Interviewer: How does a binder hold a surface where greasy side chains lie among small polar groups and exposed charges? That is the problem at this site on a putative rhodanese-like protein from bacteria.

The target's sequence is: MKFLYPISLLAAACLSAPALAQQGNPQIDYDGFAALTMELAETRTRHLIDLATFETMLARGDAVLLDTRSAAAFELGHIAGAINLPFSDFTDAKLAAVLGEDKGRAILIYCNNNFSDNLEPVVSKRAPLALNIPTFINLHGYGYTNVWELAEVVATADVDWVAAAPEPARGG

The starting minibinder is: EAEQEARDARRDARMNRPQLLAEARRLIARQPPRFQPMHLELAEDFDPKQLRLHLKALNGSLRRRRRRAANGGDPDPFAR

Predicted complex (target, then binder):
């Protein structure tokens, strides 16, 4: 016969301690990032799309195609129609400037590891560290939840690729 | 083949929505099973212009997959 434990009172008493006594800088929430990553895993699988869907959504013009690679990589080459906001530049204000105030706006993301070329500017990164991972998580953390990730590995020749002109400087 | 793409585009331009949707479903059935539900969901919500774009993209996916198979390519071309 199983009894109800008086432990429920002890659990209530312990409720006040562990989460509120976080270690280190309160402006840096390591455990929050880990929790967000795990919570989003199932959502992400529903938001993985093939190139056919990606191209259709891009051509309709109602999504923002967001390239979060460095400005240097973007300048060397990117998918036509992409807007660059380097991942390291993410803030509330900069995301709002690029994505607008509608946090439900569809956002298409890609990174180097969507390309098989493995040449500058799309040199492959280690799989657990592919840029799409932190990008997807960060966009959700900033409240942009309508995010669609390219799932395919394709060649840059398979997409509408814009390569840098040989001109060395703007307005020179 | 650029000529085949042009023929497909001319044919698709003449089709009404039920005909476009039927063709989309036929091409979707040939995509990897993992992506078929998303394609079906989107196709049901598309107008004829969007369906024509989607048919072009679906045919492109099939050409890429045939090219990979002819070259002994990866049996799972998707990284995830």
């Amino acid at each position: 016969m199983k009894f109800l434990y008086p432990i429920s009172l002890l659990a209530a008493a312990c409720l006040s301690a562990p989460a509120l006594a976080q270690q280190g800088n309160p402006q840096i929430d390591y455990d929050g990032f880990a929790a967000l990553t795990m919570e989003l895993a199932e959502t992400r699988t529903r938001h993985l799309i093939d190139l056919a869907t990606f191209e259709t959504m891009l051509a309709r013009g109602d999504a923002v195609l967001l390239d979060t690679r460095s400005a240097a990589a973007f300048e060397l080459g990117h998918i036509a129609g992409a807007i660059n906001l380097p991942f390291s530049d993410f803030t509330d204000a900069k995301l709002a400037a690029v994505l607008g105030e509608d946090k439900g706006r569809a956002i298409l993301i890609y990174c180097n590891n969507n390309f098989s070329d493995n040449l500058e500017p799309v040199v492959s990164k280690r799989a657990p560290l592919a840029l799409n991972i932190p990008t997807f998580i960060n966009l959700h953390g900033y409240g942009y939840t309508n995010v669609w990730e390219l799932a395919e590995v394709v060649a840059t020749a398979d997409v509408d690729w814009v390569a840098a002109a040989p001109e060395p400087a703007r307005g020179g | 083949e650029a000529e085949q793409e042009a023929r497909d585009a001319r044919r698709d331009a003449r089709m009404n929505r039920p005909q476009l949707l039927a063709e989309a479903r036929r091409l979707i059935a040939r995509q990897p099973p993992r992506f078929q539900p998303m394609h079906l969901e989107l196709a049901e919500d598309f107008d004829p212009k969007q369906l024509r774009l989607h048919l072009k993209a679906l045919n492109g996916s099939l050409r890429r997959r045939r090219r990979r198979a002819a070259n002994g390519g990866d049996p799972d071309p998707f990284a995830r």

Designer: Every structure and outcome here is a computed prediction, with no binding measurement behind it. At the start, the binder's helix 3 lies against target Ile49, Asp50, Thr53 and Trp148, while arginines on helix 4 pair with target Glu152 and Asp158. Each step mutates the running best and is compared with it.

Interviewer: What does Ala57 to Trp do, in the binder's helix 4?

Designer: It is predicted to be damaging. Alanine rests on target Ala52; tryptophan also reaches Glu55, Thr56 and Ala59, hydrogen bonding to Glu55. But binder His54 loses its hold on target Thr56, so the bulky ring may cost more than it adds.

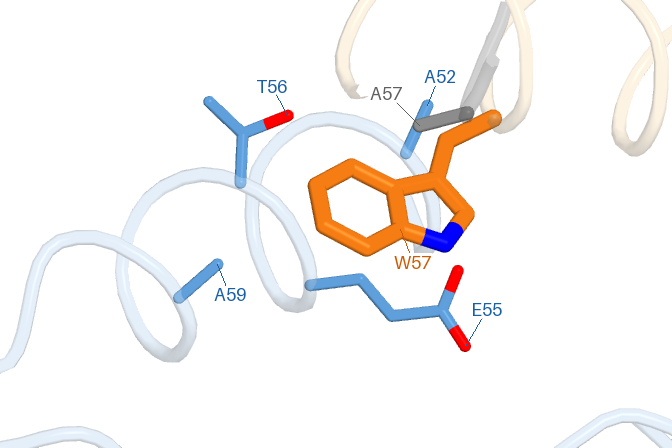
Ala57 to Trp beside target Ala52, Glu55, Thr56 and Ala59, with the old side chain gray, the new one orange and target residues blue. The close-ups each come from a single predicted structure, whose polar contacts are dashed; the discussion ignores those that don't recur across predictions.

Interviewer: And His39 to Lys in helix 3, with Leu53 to Met and Arg64 to Lys in helix 4?

Designer: That scores far below the running best, with no reliable placement on the target. His39 originally hydrogen bonds to target Asp50, Arg64 pairs with Glu152, and binder Leu53 only grazes the surface. The blame cannot be divided.

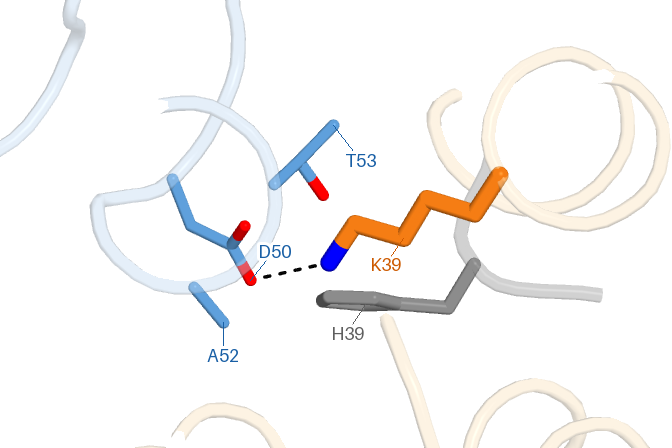
His39 to Lys, with target Asp50, Ala52 and Thr53.

Interviewer: What about His39 to Tyr, Gln50 to Gly in helix 4, and Phe78 to Tyr in the tail loop?

Designer: The set is predicted to be strongly deleterious, and the docking becomes uncertain. Tyrosine may crowd histidine's place against target Asp50, Ala52 and Thr53. Glycine could also loosen the helix, and the added hydroxyl may disturb Phe78's packing on target Ala151 and Glu152.

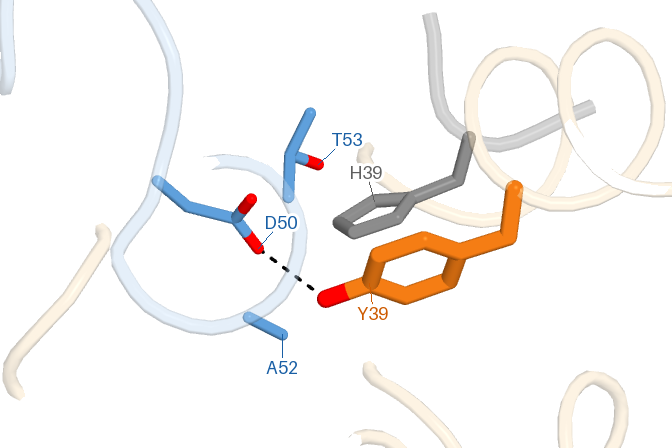
His39 to Tyr, near target Asp50, Ala52 and Thr53.

Interviewer: Suppose His39 to Tyr comes with Ala57 to Leu and, at the tail's end, Arg80 to Glu?

Designer: This lands far below the running best, again without a trustworthy pose. Arg80 has no lasting contact to lose, so I suspect the larger side chains facing target Ala52, though neither is isolated.

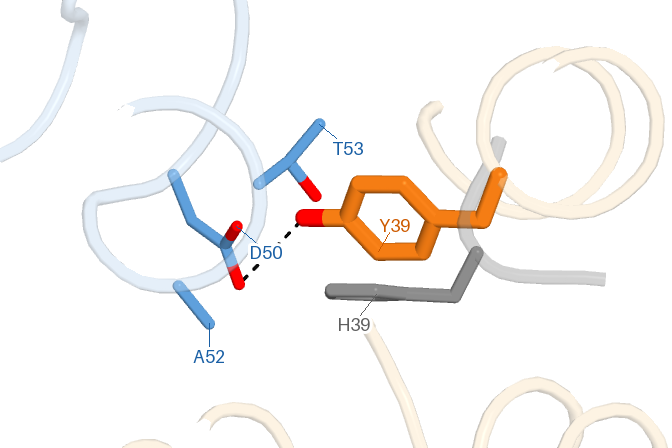
His39 to Tyr, alongside target Asp50, Ala52 and Thr53.

Interviewer: How do Leu42 to Phe in helix 3, Gln50 to Tyr and Arg67 to Lys in helix 4 fare?

Designer: They are predicted to be damaging. Phe42 extends leucine's contact with target Thr53 to Met57, and Tyr50 settles against Arg60. However, the shorter Lys67 loses arginine's salt bridge to target Asp158, which may outweigh the extra packing.

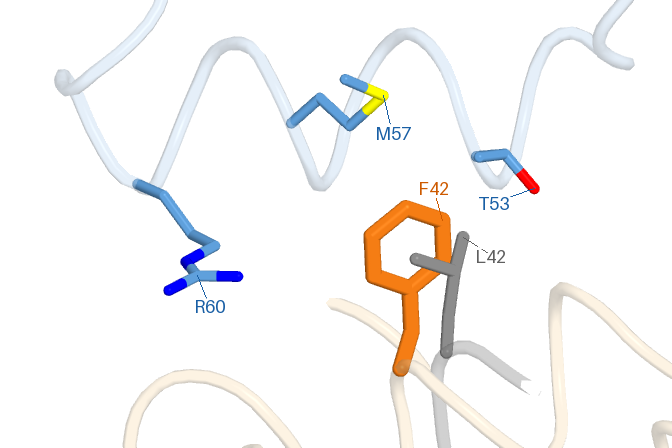
Leu42 to Phe, with target Thr53, Met57 and Arg60.

Interviewer: What happens with Leu42 to Ser?

Designer: It is predicted to be highly advantageous and becomes the running best. Leucine leans on target Thr53, whereas serine hydrogen bonds to Arg60. Binder Phe35 and Met38 now cover Thr53, and Arg34 bonds to the backbone of target Leu48, although His39 releases Asp50. Removing leucine seems to let helix 3 seat differently.

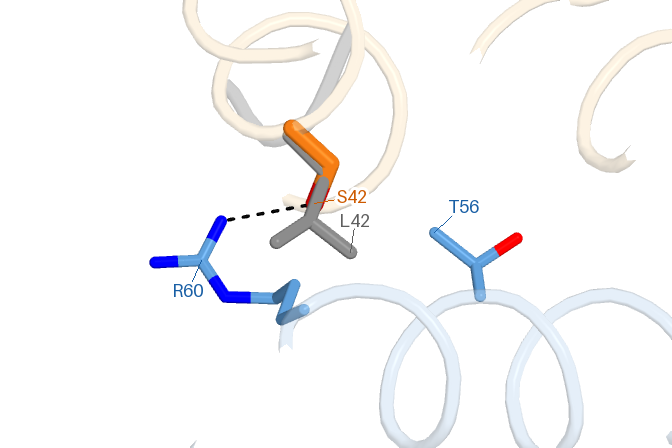
Leu42 to Ser near target Thr56 and Arg60, with the old binder laid onto the new pose.

Interviewer: With Ser42 in place, what about Ala57 to Pro?

Designer: It scores far below the running best. Proline keeps alanine's contacts with target Ala52 and Glu55, but binder Gln50 loses its bond to the backbone of target Ala59, and Ser42 stops packing on Arg60. Proline lacks the amide hydrogen a helix needs, so it probably distorts helix 4.

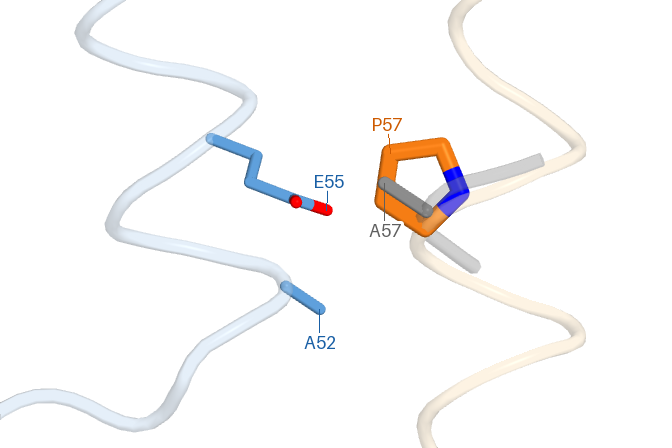
Ala57 to Pro, facing target Ala52 and Glu55.

Interviewer: And Arg34 to Lys in helix 3, together with Gln50 to Leu?

Designer: The pair is predicted to be deleterious, and the binder shifts. Lys34 drops the hydrogen bond to target Leu48. Leu50 lies against target Thr56 and Arg60 but cannot make glutamine's bond to Ala59. Both backbone bonds plausibly help position the binder.

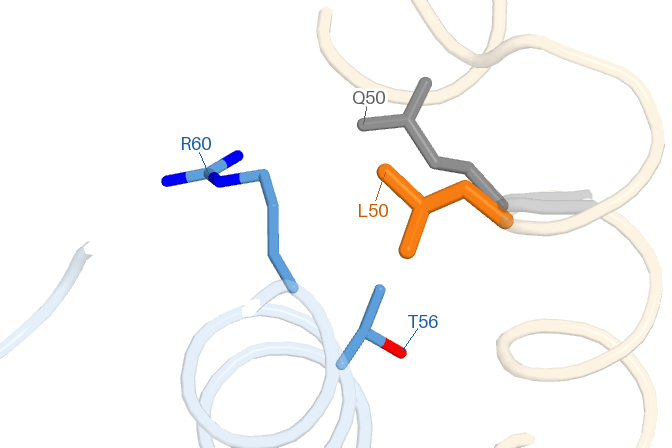
Gln50 to Leu near target Thr56 and Arg60, with the old binder superposed on the new pose.

Interviewer: What of Gln31 to Lys in a loop, plus Phe35 to Tyr and Glu41 to Arg in helix 3?

Designer: The prediction is severely damaging. Lys31 gains a salt bridge to target Asp50, and position 41 stays disengaged. Yet Tyr35 only brushes the surface, where phenylalanine presses on target Ile49, Asp50 and Thr53, and binder Arg34 loses its backbone bond. The hydroxyl may not suit this snug spot.

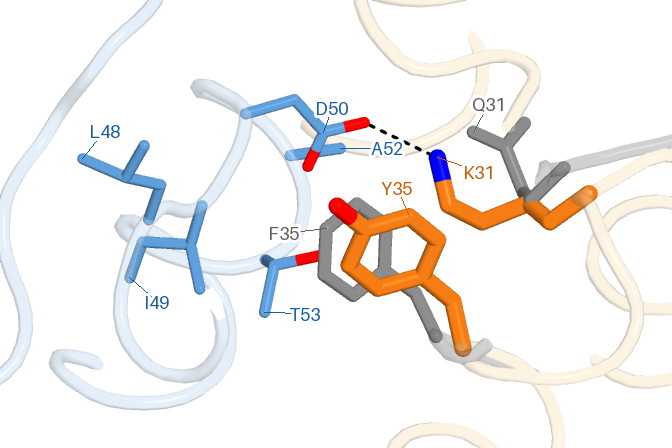
Phe35 to Tyr and Gln31 to Lys, with target Leu48, Ile49, Asp50, Ala52 and Thr53.

Interviewer: How about Pro32 to Met, in the loop before helix 3?

Designer: That falls far below the running best and leaves the binder's placement unresolved. Proline only skims target Asp50, so contacts don't explain this. Its rigidity may shape the approach to the helix.

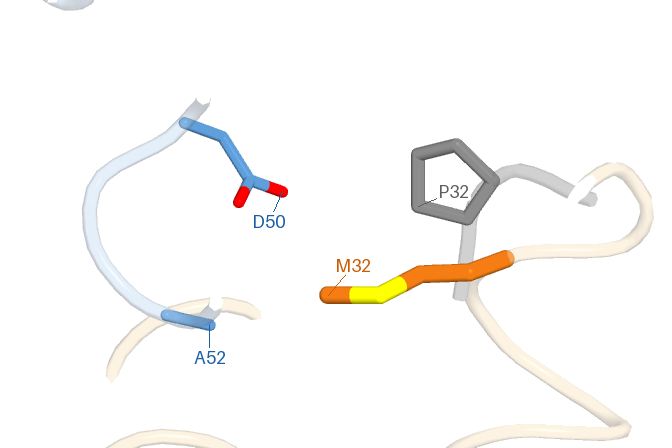
Pro32 to Met near target Asp50 and Ala52, with the variant laid onto the earlier pose.

Interviewer: What does Arg34 to Phe do?

Designer: It is predicted to be damaging. The ring touches target Leu48 but cannot donate arginine's hydrogen bond. The binder moves, and its Phe35 and Met38 leave target Thr53. As with lysine, losing that bond accompanies a shift, suggesting it acts as an anchor.

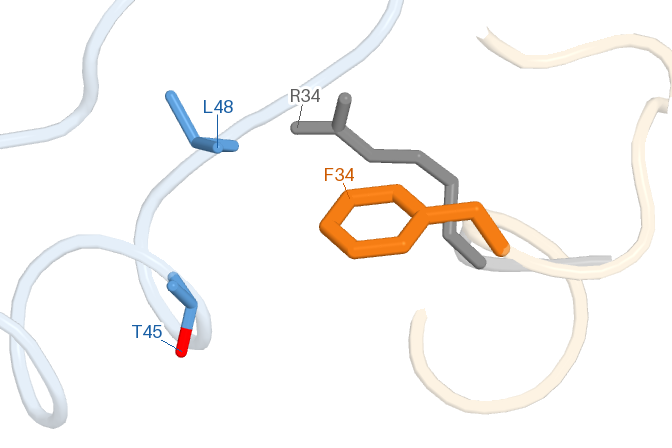
Arg34 to Phe near target Thr45 and Leu48, with the old binder laid onto the new pose.

Interviewer: And Phe35 to Lys with Gln50 to Gly?

Designer: Together they score far below the running best. Lys35 trades aromatic packing for salt bridges to target Asp50 and Glu152, while Gly50 loses the bond to target Ala59, and the pose changes. Exposed charge pairs compete with water and may be poor compensation.

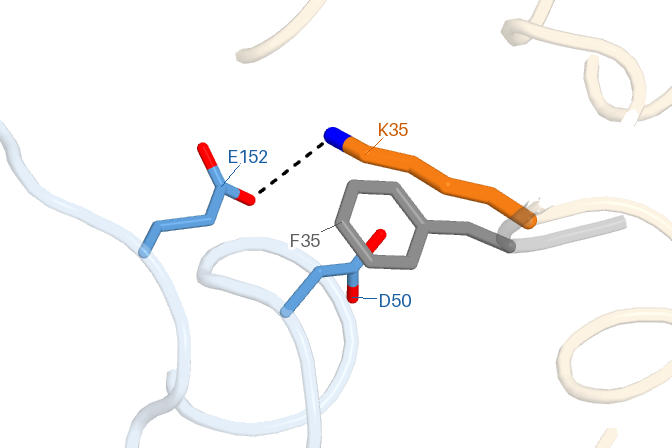
Phe35 to Lys near target Asp50 and Glu152, with the old binder overlaid on the new pose.

Interviewer: What comes of Ser42 to Trp with Phe78 to Tyr?

Designer: They are predicted to be very deleterious. Trp42 abandons target Arg60 for Thr53, Met57 and Trp148, while position 78 moves from target Leu48, Ile49 and Asp50 to Glu152. The binder shifts and Arg34 lets go, perhaps because tryptophan undoes the seating that serine allows.

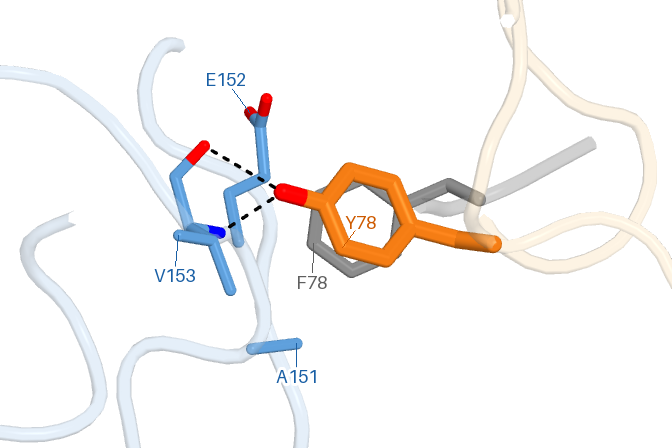
Phe78 to Tyr near target Ala151, Glu152 and Val153, with the old binder laid onto the new pose.

Interviewer: How about Phe46 to Leu, between helices 3 and 4, with Arg64 to Gly and Arg68 to Gln?

Designer: That is predicted to be heavily damaging, and no dependable complex emerges. It removes the ring lying over target Thr56, Ala59 and Arg60, along with the arginines that pair with Glu152. Either loss could matter.

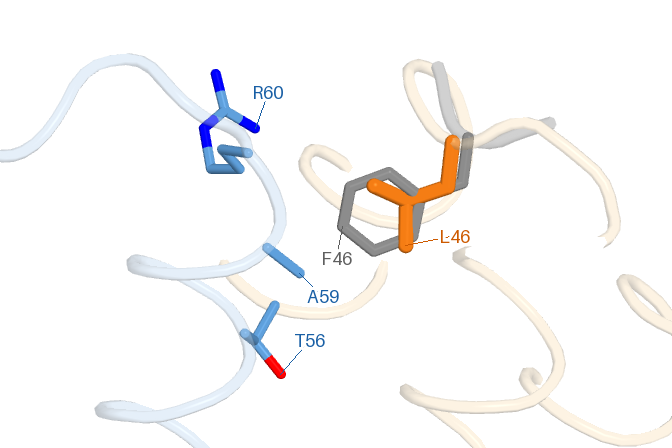
Phe46 to Leu near target Thr56, Ala59 and Arg60, with the variant overlaid on the earlier pose.

Interviewer: And His39 to Tyr, Glu41 to Tyr and Ala57 to Tyr?

Designer: They score far below the running best, with the pose in doubt. In the running best, His39 hydrogen bonds to target Thr53 and Thr56, Ala57 sits against Ala52 and Glu55, and Glu41 makes no steady contact. Crowding at 39 or 57 is a plausible cause.

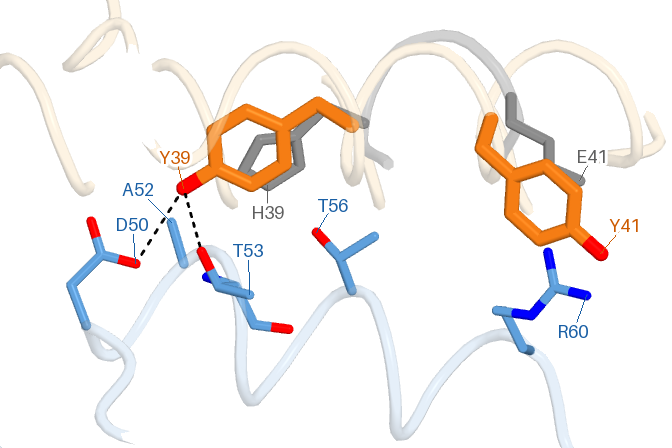
His39 to Tyr and Glu41 to Tyr, with target Asp50, Ala52, Thr53, Thr56 and Arg60.

Interviewer: What about Arg64 to Glu?

Designer: This mutation is predicted to be deleterious. Arginine lies along target Leu51 and forms a salt bridge with Glu152. Glutamate puts a negative charge beside that same acid, presumably turning attraction into repulsion.

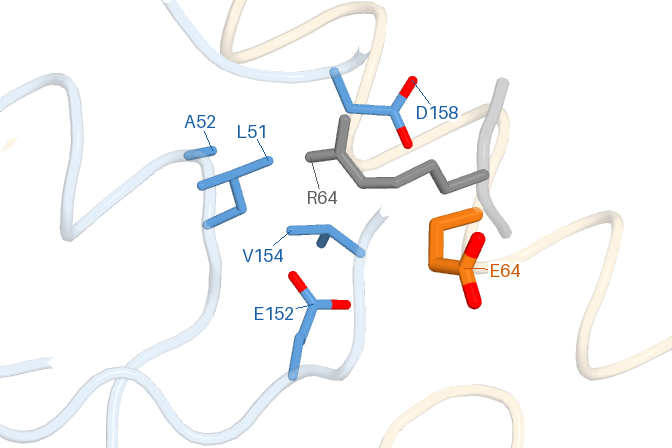
Arg64 to Glu, with target Leu51, Ala52, Glu152, Val154 and Asp158.

Interviewer: How do His39 to Leu and Phe78 to Leu fare?

Designer: The pair is predicted to be beneficial and becomes the running best. Leu39 gives up histidine's hydrogen bonds but packs on target Thr56, whose methyl group suits a nonpolar partner. Leu78 keeps target Asp50 and trades Leu48 and Ile49 for Ala151 and Glu152. Binder Leu53 also meets target Ala59, though binder Asp76 comes close to the like-charged Glu152. Neither mutation can take sole credit.

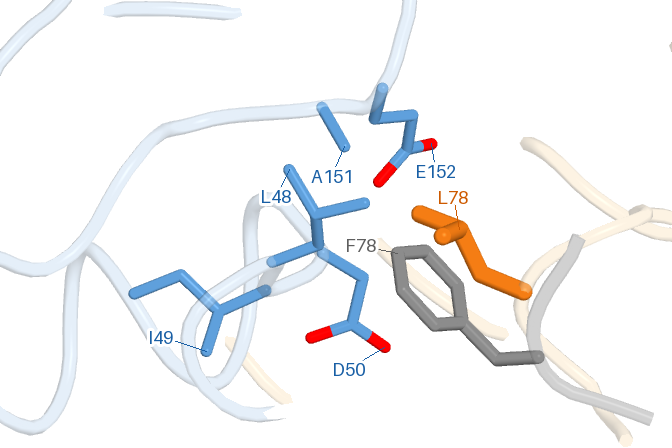
Phe78 to Leu, with target Leu48, Ile49, Asp50, Ala151 and Glu152.

Interviewer: From there, what about Ser42 to Met, with His54 to Met and Asn59 to Arg in helix 4?

Designer: The combination scores above the running best and replaces it. Met42 exchanges serine's hydrogen bond for packing on target Thr56, Met57 and Arg60; its flexible, unbranched chain may fit where leucine and rings sit less well. Met54 stays against Thr56 without histidine's hydrogen bond, and binder Arg59 makes no steady contact. Binder Gln50 gains a bond to the backbone of target Arg60. The credit belongs to the set.

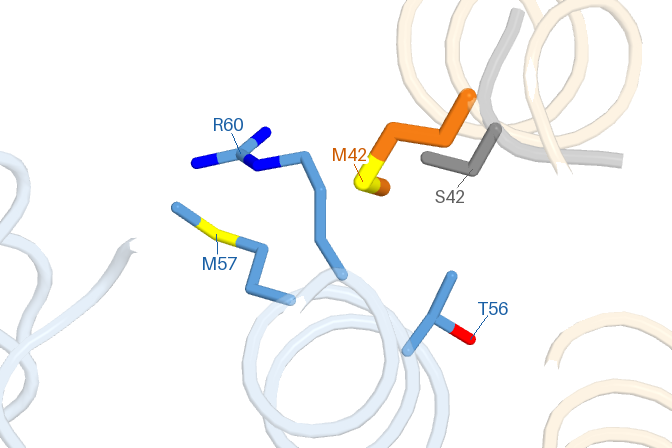
Ser42 to Met, with target Thr56, Met57 and Arg60.

Interviewer: Which design is best overall?

Designer: That one, carrying Leu39, Met42, Met54, Arg59 and Leu78. It scores far above the start, with a confidently predicted interface.

Its sequence is: EAEQEARDARRDARMNRPQLLAEARRLIARQPPRFQPMLLEMAEDFDPKQLRLMLKALRGSLRRRRRRAANGGDPDPLAR

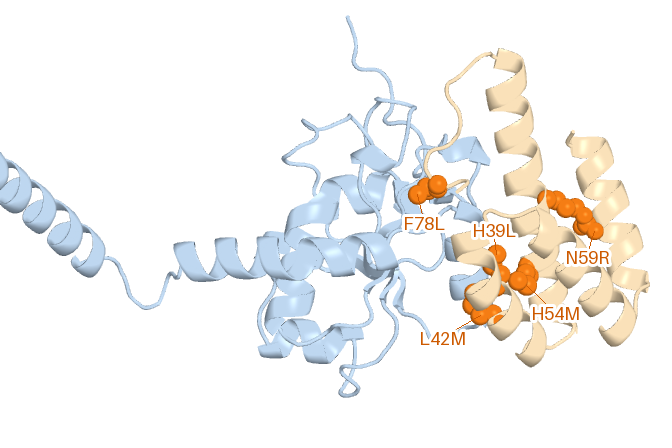
The final complex, with the target pale blue, the binder pale orange and side chains that differ from the start as orange spheres.

Interviewer: So what does this target want from a binder?

Designer: The predictions favor nonpolar cover around target Thr53, Thr56, Met57 and Ala59, supplied by binder Leu39, Met42, Phe46, Leu53 and Met54. Position 42 does best with serine or methionine, which both reach target Arg60. Binder Phe35 covers target Ile49 and Asp50, Met38 meets Trp148, and Leu78 lies against Ala151 and Glu152.

Around that packing, they favor Arg34 and Gln50 as hydrogen bond donors to the target's backbone, and arginines at 64, 67 and 68 facing target Glu152 and Asp158.

They favor keeping binder Ala57 and Pro32, and avoiding bulk or proline at 57, phenylalanine at 34 and an acid at 64. Tyrosine or lysine at 35 or 39, and large rings at 42, also look unfavorable, though those appear only alongside other mutations.